An arginine near the target's C-terminus marks this site, projecting from a loop beside a largely hydrophobic surface of strands and a helix. The target is a putative CRISPR-associated protein from Micrococcales, and the binder is a 126-residue nanobody. All structures and binding outcomes here are computed predictions, with no measurements behind them.

Target sequence: MYLTKFSLNPSRRGTRHLLGSPQRMHAAVLACYPPEAQTGRVLWRVDRPQRHECFLYVVGAAEPDLTTLVEQAGWPMTQTWQTTTYAPFLSRLADGQRWRFRLSANPVHVLRQEGAPRGKVVPHVTAHQQEQWLREHGAGWGFSICDPEGAAEGGVVVTGRQADAFSRGDPAGGRRGRVTISRVQFDGALTVTDVGLFREALVGGMGRAKAYGCGLMTLARPR

Starting binder: QVQLVESGGGLVQAGGSLRLSCAASGRTISTLDVGWYRQAPGKQRELVAAIDTDDFTFYGDFVKGRFTISRGNAKNTVYLQMNSLSVEDTAVYYCAATDRRSSMLFGLFPSDYQYWGQGTQVTVSS

Structure prediction before any mutation:
């Protein structure tokens, strides 16, 4: 398990090209790995903590080579990327610990229609629905949302939303029409309830749409 | 303005021990997240050890229980006790500190730290 931080240059055309399409960014991230490592789980997320700062985080089982990505979208004369092993940090996680977190995810639910052979996957659209979705999935990922003392909610907040729309072909030879991927950024506080499940979720990703920059949770200590 | 000054480096035989010190001025070090990084020639800086303001610690993978980070708050200092040293531990060791936290993993990357010392050389001979 390796964690990588890469500084994107937000003023470059190459950066805007990648940021404009999650599919292009995903392809660029996979190209940092040899073909034999591309079949494994690769998670990524773009953060913009300040207007002039833009960071790509990548989690994968192999050490990536971001040389081409630096040339396309970075600062080739002054900066490269930084990669570290992730296992030492993950080994310090334990049940009952409290963490601040950020997660970019795709909150969805299945809409059952009478007479249909399969339910329809649709996004949650309100911030409250999206926050509730994360609360409900937390136990299966080894955490619970940590609300403020004496409050029933407020331990998680939607801090960003982005919708990506595209056409998808069915690999079995049919067309399914237009698809929208809703990317939702969550900031909040959690308590680890099952450290085994939590570690698995941190490296395996949380929820759907991993190819679109969803599922990577990162942690920070509480203030 | 925070200034960090490392000391305690030098030449040591393989299997030996050193204790590095990071003295802070301009700010109380107990209010800062502190890390030790090292850099060998031709390599990137890599995490050795980190300690937060609540004394949560973690170590680089190569440490394998040989090093211990600790605080000496009465002396406004953070220490790195290094035992069972080998030639691969030869590097310049840097103290780093920050009071900035985010939703990102802190302490894992050099760019997460606001303040840096000048470094102290550790050389391990066989």
């Amino acid at each position: 398990m390796y964690l990588t931080k890469f500084s994107l240059n937000p003023s470059r055309r190459g950066t805007r090209h990648l940021l404009g399409s999650p599919q292009r960014m995903h392809a660029a991230v996979l190209a940092c790995y040899p073909p034999e490592a591309q079949t494994g789980r690769v998670l990524w997320r773009v953060d913009r903590p300040q207007r002039h700062e833009c960071f790509l985080y990548v989690v994968g089982a192999a050490e990536p080579d971001l040389t081409t990505l630096v040339e396309q979208a970075g600062w080739p004369m002054t900066q490269t990327w930084q990669t570290t092993t992730y296992a030492p940090f993950l080994s310090r996680l334990a049940d009952g610990q409290r963490w601040r977190f950020r997660l970019s995810a795709n909150p969805v639910h299945v809409l059952r229609q009478e007479g249909a052979p399969r339910g329809k996957v649709v996004p949650h659209v309100t911030a409250h629905q999206q926050e509730q979705w994360l609360r409900e999935h937390g136990a299966g990922w080894g955490f619970s949302i940590c609300d403020p003392e004496g409050a029933a909610e407020g331990g998680v907040v939607v801090t960003g939303r982005q919708a990506d729309a595209f056409s998808r072909g069915d690999p079995a030879g049919g067309r399914r029409g237009r698809v929208t991927i809703s990317r939702v950024q969550f900031d909040g506080a959690l308590t680890v309830t099952d450290v085994g499940l939590f570690r698995e979720a941190l490296v395996g990703g949380m929820g759907r749409a991993k190819a679109y920059g969803c599922g990577l949770m990162t942690l920070a200590r509480p203030r | 303005q925070v200034q960090l000054v490392e000391s305690g480096g030098g030449l040591v035989q393989a299997g030996g021990s050193l204790r590095l010190s990071c003295a802070a001025s301009g700010r109380t070090i107990s209010t800062l997240d502190v890390g030790w990084y090292r850099q060998a020639p031709g390599k990137q800086r890599e995490l050795v050890a980190a300690i937060d303001t609540d004394d949560f610690t973690f170590y680089g993978d190569f440490v394998k229980g040989r090093f211990t980070i600790s605080r000496g708050n009465a002396k406004n200092t953070v220490y790195l006790q290094m035992n069972s040293l080998s030639v691969e531990d030869t590097a310049v060791y840097y103290c780093a500190a920050t009071d900035r936290r985010s939703s990102m993993l802190f302490g894992l990357f050099p760019s997460d730290y606001q303040y840096w010392g000048q470094g102290t050389q550790v050389t391990v001979s066989s």

Numbering is sequential along each chain rather than by an antibody scheme. The arginine, R221, meets both CDR2 and CDR3 of the binder. Each variant edits the best binder so far, the template, and is compared with it. Only an improvement replaces the template.

F56->Y in CDR2 is predicted to weaken binding. The phenylalanine rests against target R92, W99 and R221, whereas tyrosine keeps only W99. The added hydroxyl may keep the ring from settling among these side chains.

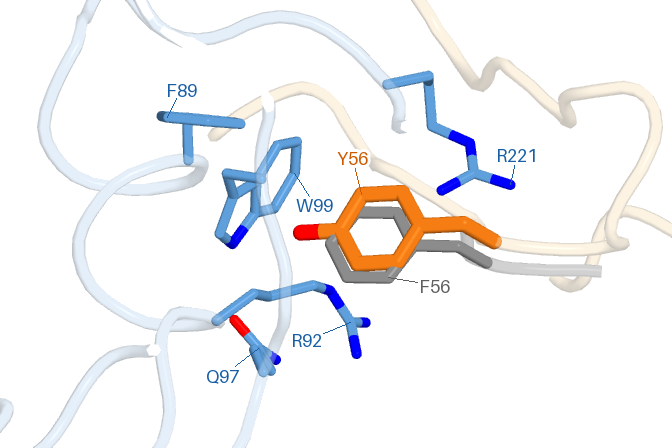
F56->Y, with the old side chain in gray, the new one in orange and target residues, including R92, W99 and R221, in blue. Dashes in these pictures mark polar contacts in a single prediction; the text counts only contacts that most of the models share.

When T57->Q goes into CDR2, predicted affinity holds. Both residues hydrogen-bond to target R92 through their backbone, which probably explains why the side chain matters little. The template keeps T57.

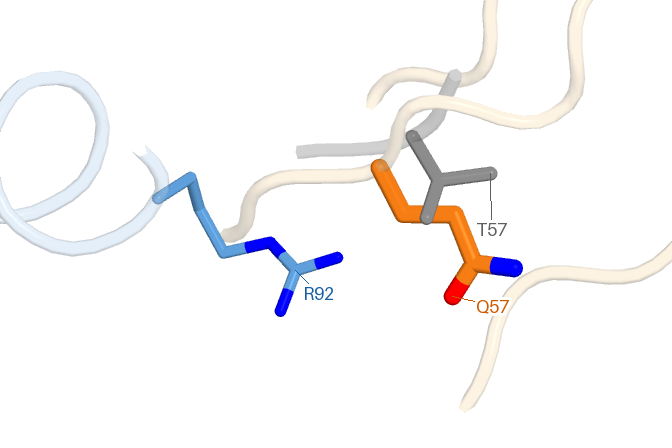
T57->Q beside target R92.

Variant F109->L, in CDR3, is modelled as roughly on par with the template. Leucine loses target L3 and T4, keeps K5, Q82 and T84, and adds T83, while binder L108 picks up L3. A smaller hydrophobic residue appears to suffice, but the edit is not retained.

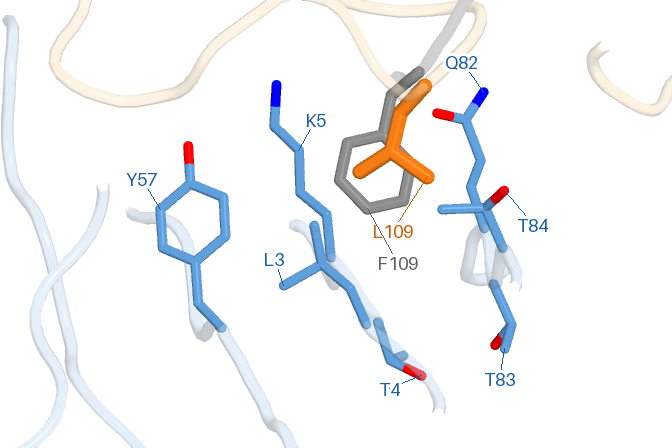
F109->L with target L3, T4, K5, Q82, T83 and T84.

F58->G in CDR2 with S103->Y in CDR3 is predicted to weaken binding greatly. In the template, F58 grazes target R92, and S103 lies against target R102 with a backbone hydrogen bond to T218. The variant cannot be placed reliably on the target, so its contacts are unknown and neither edit can be singled out.

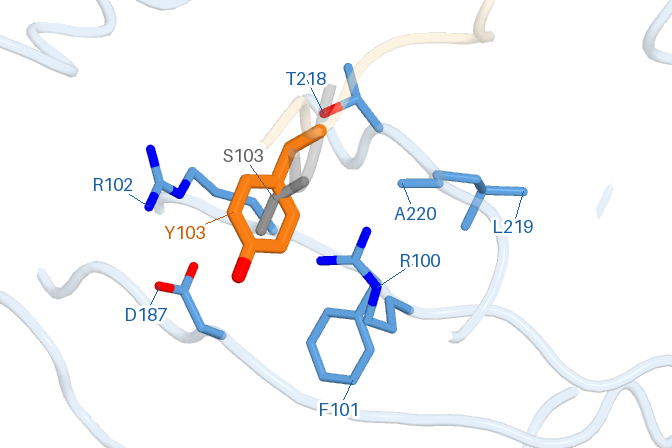
S103->Y with target R100, R102 and T218.

When F56->Y is combined with L105->F in CDR3, computed affinity falls. Y56 touches target W99 and R221 but misses R92. F105 keeps target L3, F89 and the backbone hydrogen bond with L219, trading its packing against L219 for Y86. The decline resembles that of F56->Y alone.

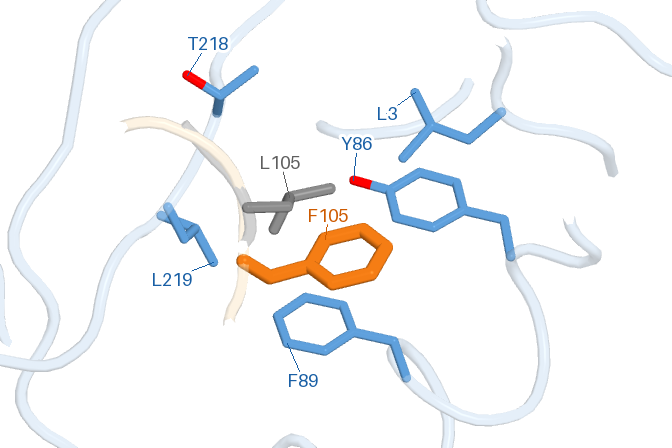
L105->F in the double variant, with target L3, Y86, F89 and L219.

Variant L105->F alone is modelled as tighter and becomes the template. The ring meets target F89 and R221, where leucine met L3, F89 and L219, and the backbone bond with L219 persists. A larger aromatic group may fill this hydrophobic surface better. The result also points to Y56 as the liability in the preceding pair.

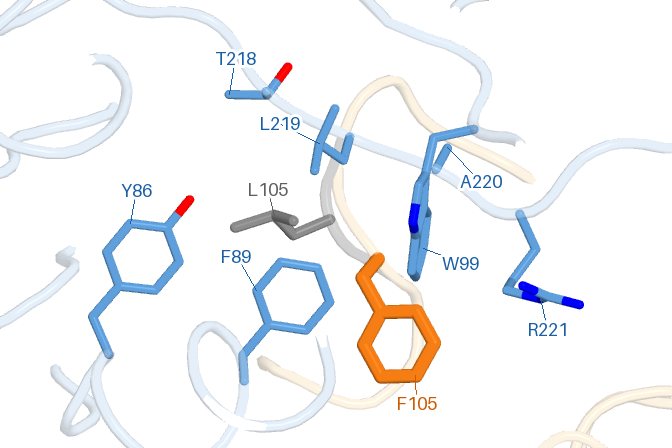
L105->F with target F89, L219 and R221.

S111->D in CDR3 is expected to weaken binding. Serine hydrogen-bonds to target K5 and Q82, while aspartate merely touches Q82 and forms no salt bridge with the lysine. The geometry of the small hydroxyl seems to matter more here than a complementary charge.

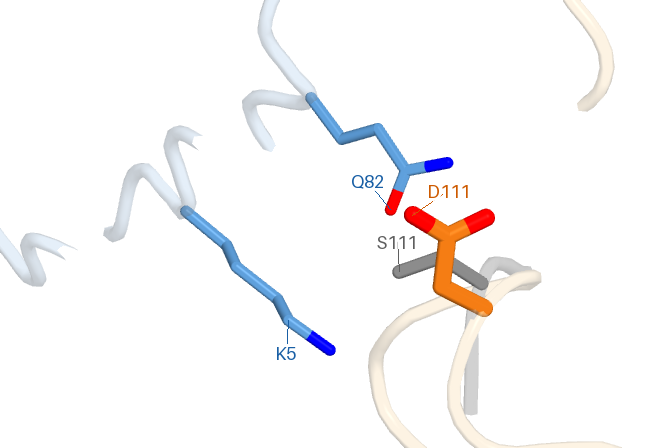
S111->D beside target K5 and Q82.

When L32->Y in CDR1 and F58->I in CDR2 enter together, predicted affinity rises, and both join the template. Neither residue at position 32 touches the target consistently. F58 by now contacts target P88, F89 and R92, of which isoleucine keeps R92. Elsewhere, binder F105 gains target Y57 and binder L108 gains T84, while S103 loses its bond to target T218. These mixed changes do not clearly explain the gain or assign it to either edit.

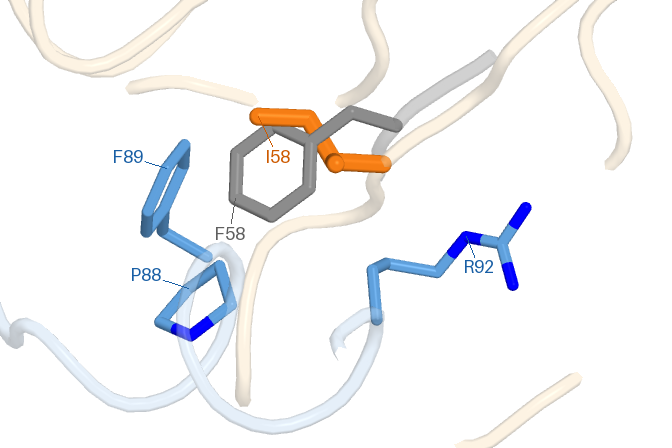
F58->I with target P88, F89 and R92.

Variant I58->D is modelled as far looser than the template. Aspartate adds a salt bridge to target R92, and binder D33 gains one to R223, but the backbone bond from binder T57 to R92 disappears. Removing water from a charge beside the nonpolar P88 and F89 of the target may cost more than the new pairings return.

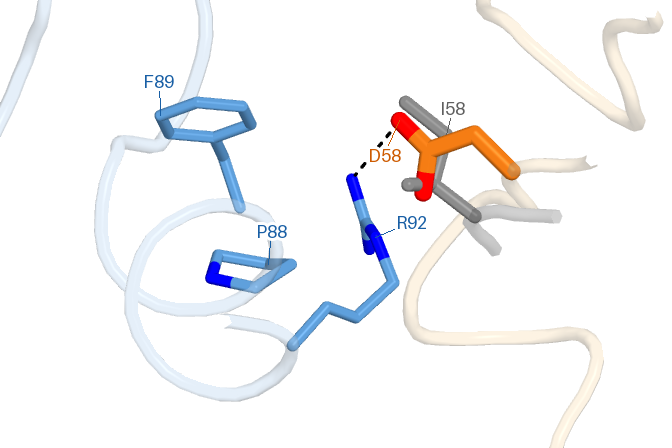
I58->D with target P88, F89 and R92.

F56->W with I58->W is predicted to weaken binding sharply. W56 keeps target R92, W99 and R221, and W58 extends from R92 to P88 and F89. In CDR3, however, L108 loses target T84 and F89, and F105 exchanges target Y57 for F89. The bulky rings may disturb the seating of that loop, though their separate effects are unresolved.

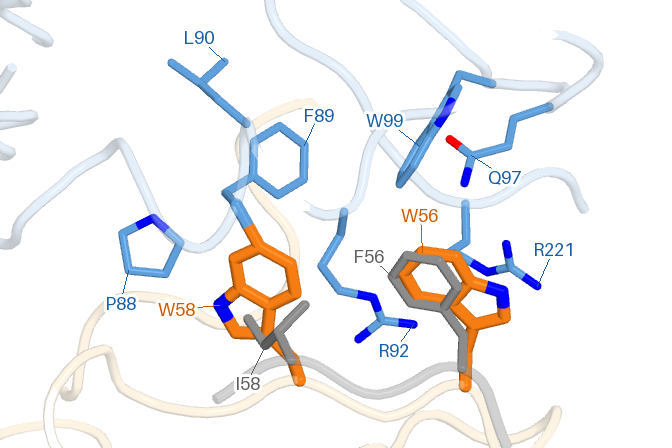
F56->W and I58->W with target P88, F89, R92, W99 and R221.

When F109->D and P110->L go into CDR3, computed affinity falls steeply. Aspartate forms a salt bridge with target K5 but gives up L3, T4, Q82 and T84, while L110 touches Q82 as proline does. The binder shifts, and although CDR2 makes new polar contacts, F56 leaves target W99 and R221 and T57 loses its bond to R92. Lost hydrophobic coverage and the loss of proline's rigidity are both plausible causes.

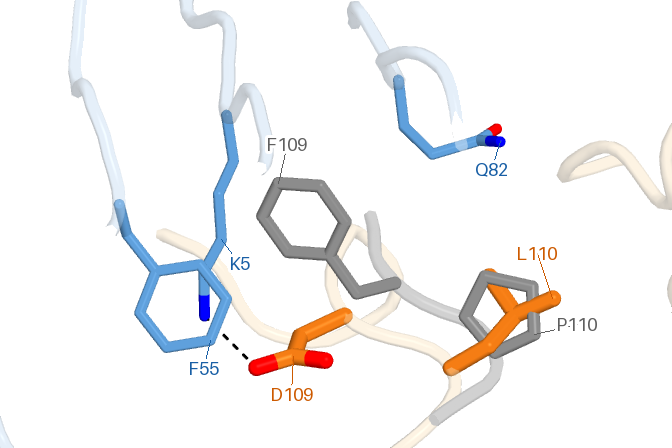
F109->D and P110->L with target K5, F55 and Q82, the old binder overlaid on the new pose.

Variant M104->P, in CDR3, is modelled as tighter than the template and replaces it. Proline sits against target Y57 and T218 just as methionine does, and binder R101 gains a backbone hydrogen bond to target R100. With the same partners at the edited position, the benefit may come from proline holding the loop in a suitable shape.

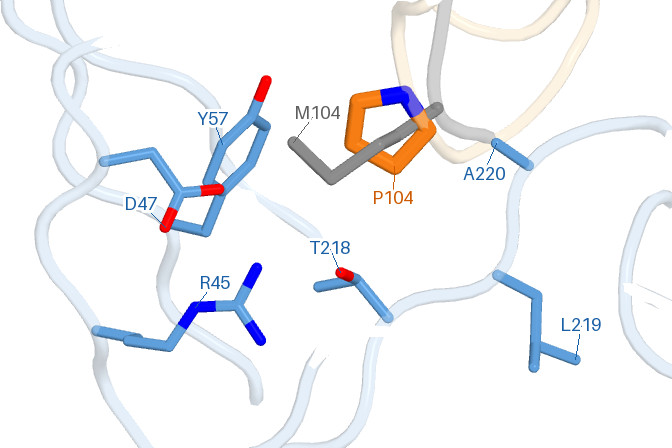
M104->P with target Y57 and T218.

D112->Y in CDR3 is expected to weaken binding. Aspartate forms a salt bridge with target K5, whereas tyrosine finds no lasting partner. Binder R101 also swaps its bond with target R100 for one with P222. Loss of the charge pair is the simplest explanation.

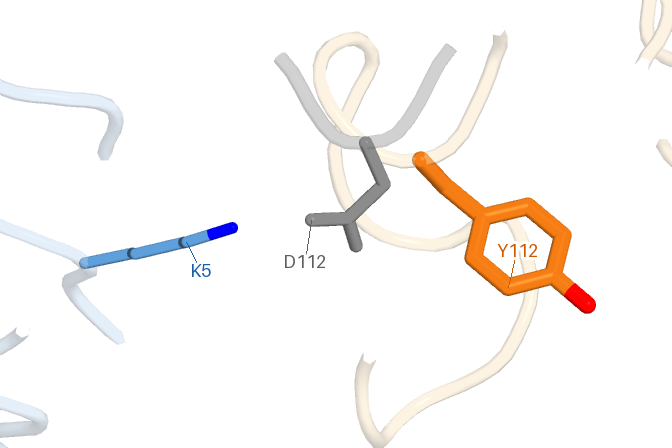
D112->Y beside target K5.

When D52->P in CDR2 accompanies P110->L, predicted affinity drops. P52 makes no stable contact, so the salt bridge to target R221 is gone. L110 and L108 gain backbone bonds to target Q82, while S111 loses a hydrogen bond to it. The missing bridge is a plausible cause, but P110->L is not tested alone and may contribute.

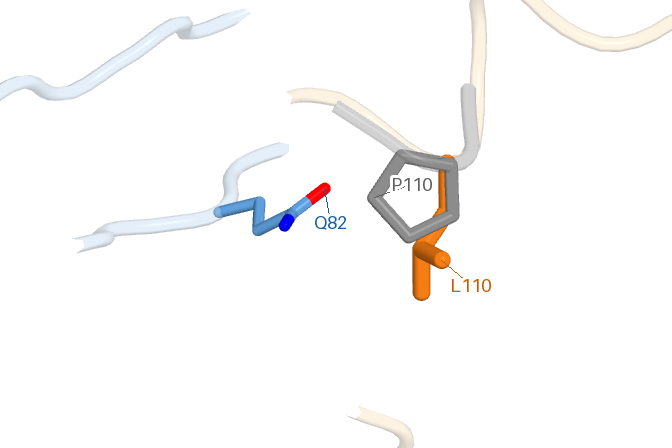
P110->L beside target Q82.

Variant F106->I, in CDR3, is modelled as far looser than the template. Isoleucine keeps target R221 and adds W99, yet the backbone bonds from binder F105 to L219 and from binder R101 to target R100 both vanish. A flat ring can stack against arginine, and a side chain branched near the backbone may instead distort the loop.

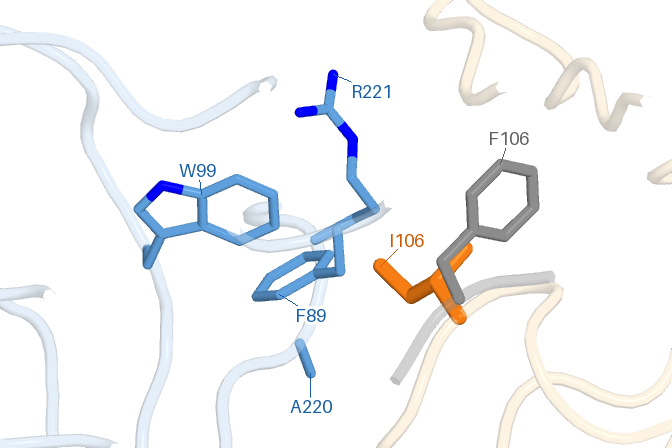
F106->I with target W99 and R221.

L108->V in CDR3 leaves predicted binding about unchanged. Valine still reaches target F89, although both it and binder F109 lose T84. That contact appears dispensable in this setting, and the template keeps leucine.

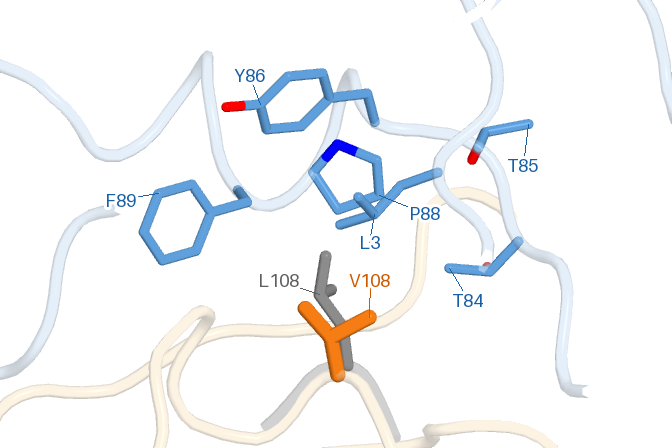
L108->V with target T84 and F89.

The best design overall carries L32->Y, F58->I, M104->P and L105->F. It is predicted to bind far better than the start, with a confidently modelled interface.

Final binder: QVQLVESGGGLVQAGGSLRLSCAASGRTISTYDVGWYRQAPGKQRELVAAIDTDDFTIYGDFVKGRFTISRGNAKNTVYLQMNSLSVEDTAVYYCAATDRRSSPFFGLFPSDYQYWGQGTQVTVSS

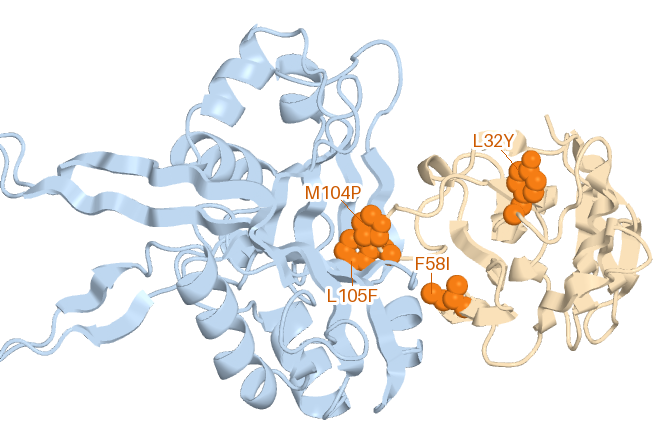
The final complex, with the target in pale blue, the binder in pale orange and side chains that differ from the start as orange spheres.

The predictions favor a binder that covers the target's hydrophobic surface while preserving backbone hydrogen bonds to target L219 and R92. In CDR3, they favor proline at 104 against target Y57 and T218, phenylalanine at 105 near L3 and Y86, and phenylalanine at 106 against R221. Positions 108 and 109 each tolerate a smaller hydrophobic residue. In CDR2, they favor phenylalanine at 56 among target R92, W99 and R221, and a nonpolar residue at 58 against the helix, with isoleucine supported only alongside binder Y32. Position 57 bonds through its backbone and accepts threonine or glutamine.

Around this core, the predictions favor keeping binder D52 paired with target R221, binder D112 paired with K5, and a small hydroxyl at 111 for Q82. They disfavor tyrosine at 56 or 112, isoleucine at 106 and aspartate at 58 or 111, along with the pairs W56 and W58, G58 and Y103, D109 and L110, and P52 and L110. In these models, a new salt bridge does not make up for lost hydrophobic contact or a broken backbone hydrogen bond.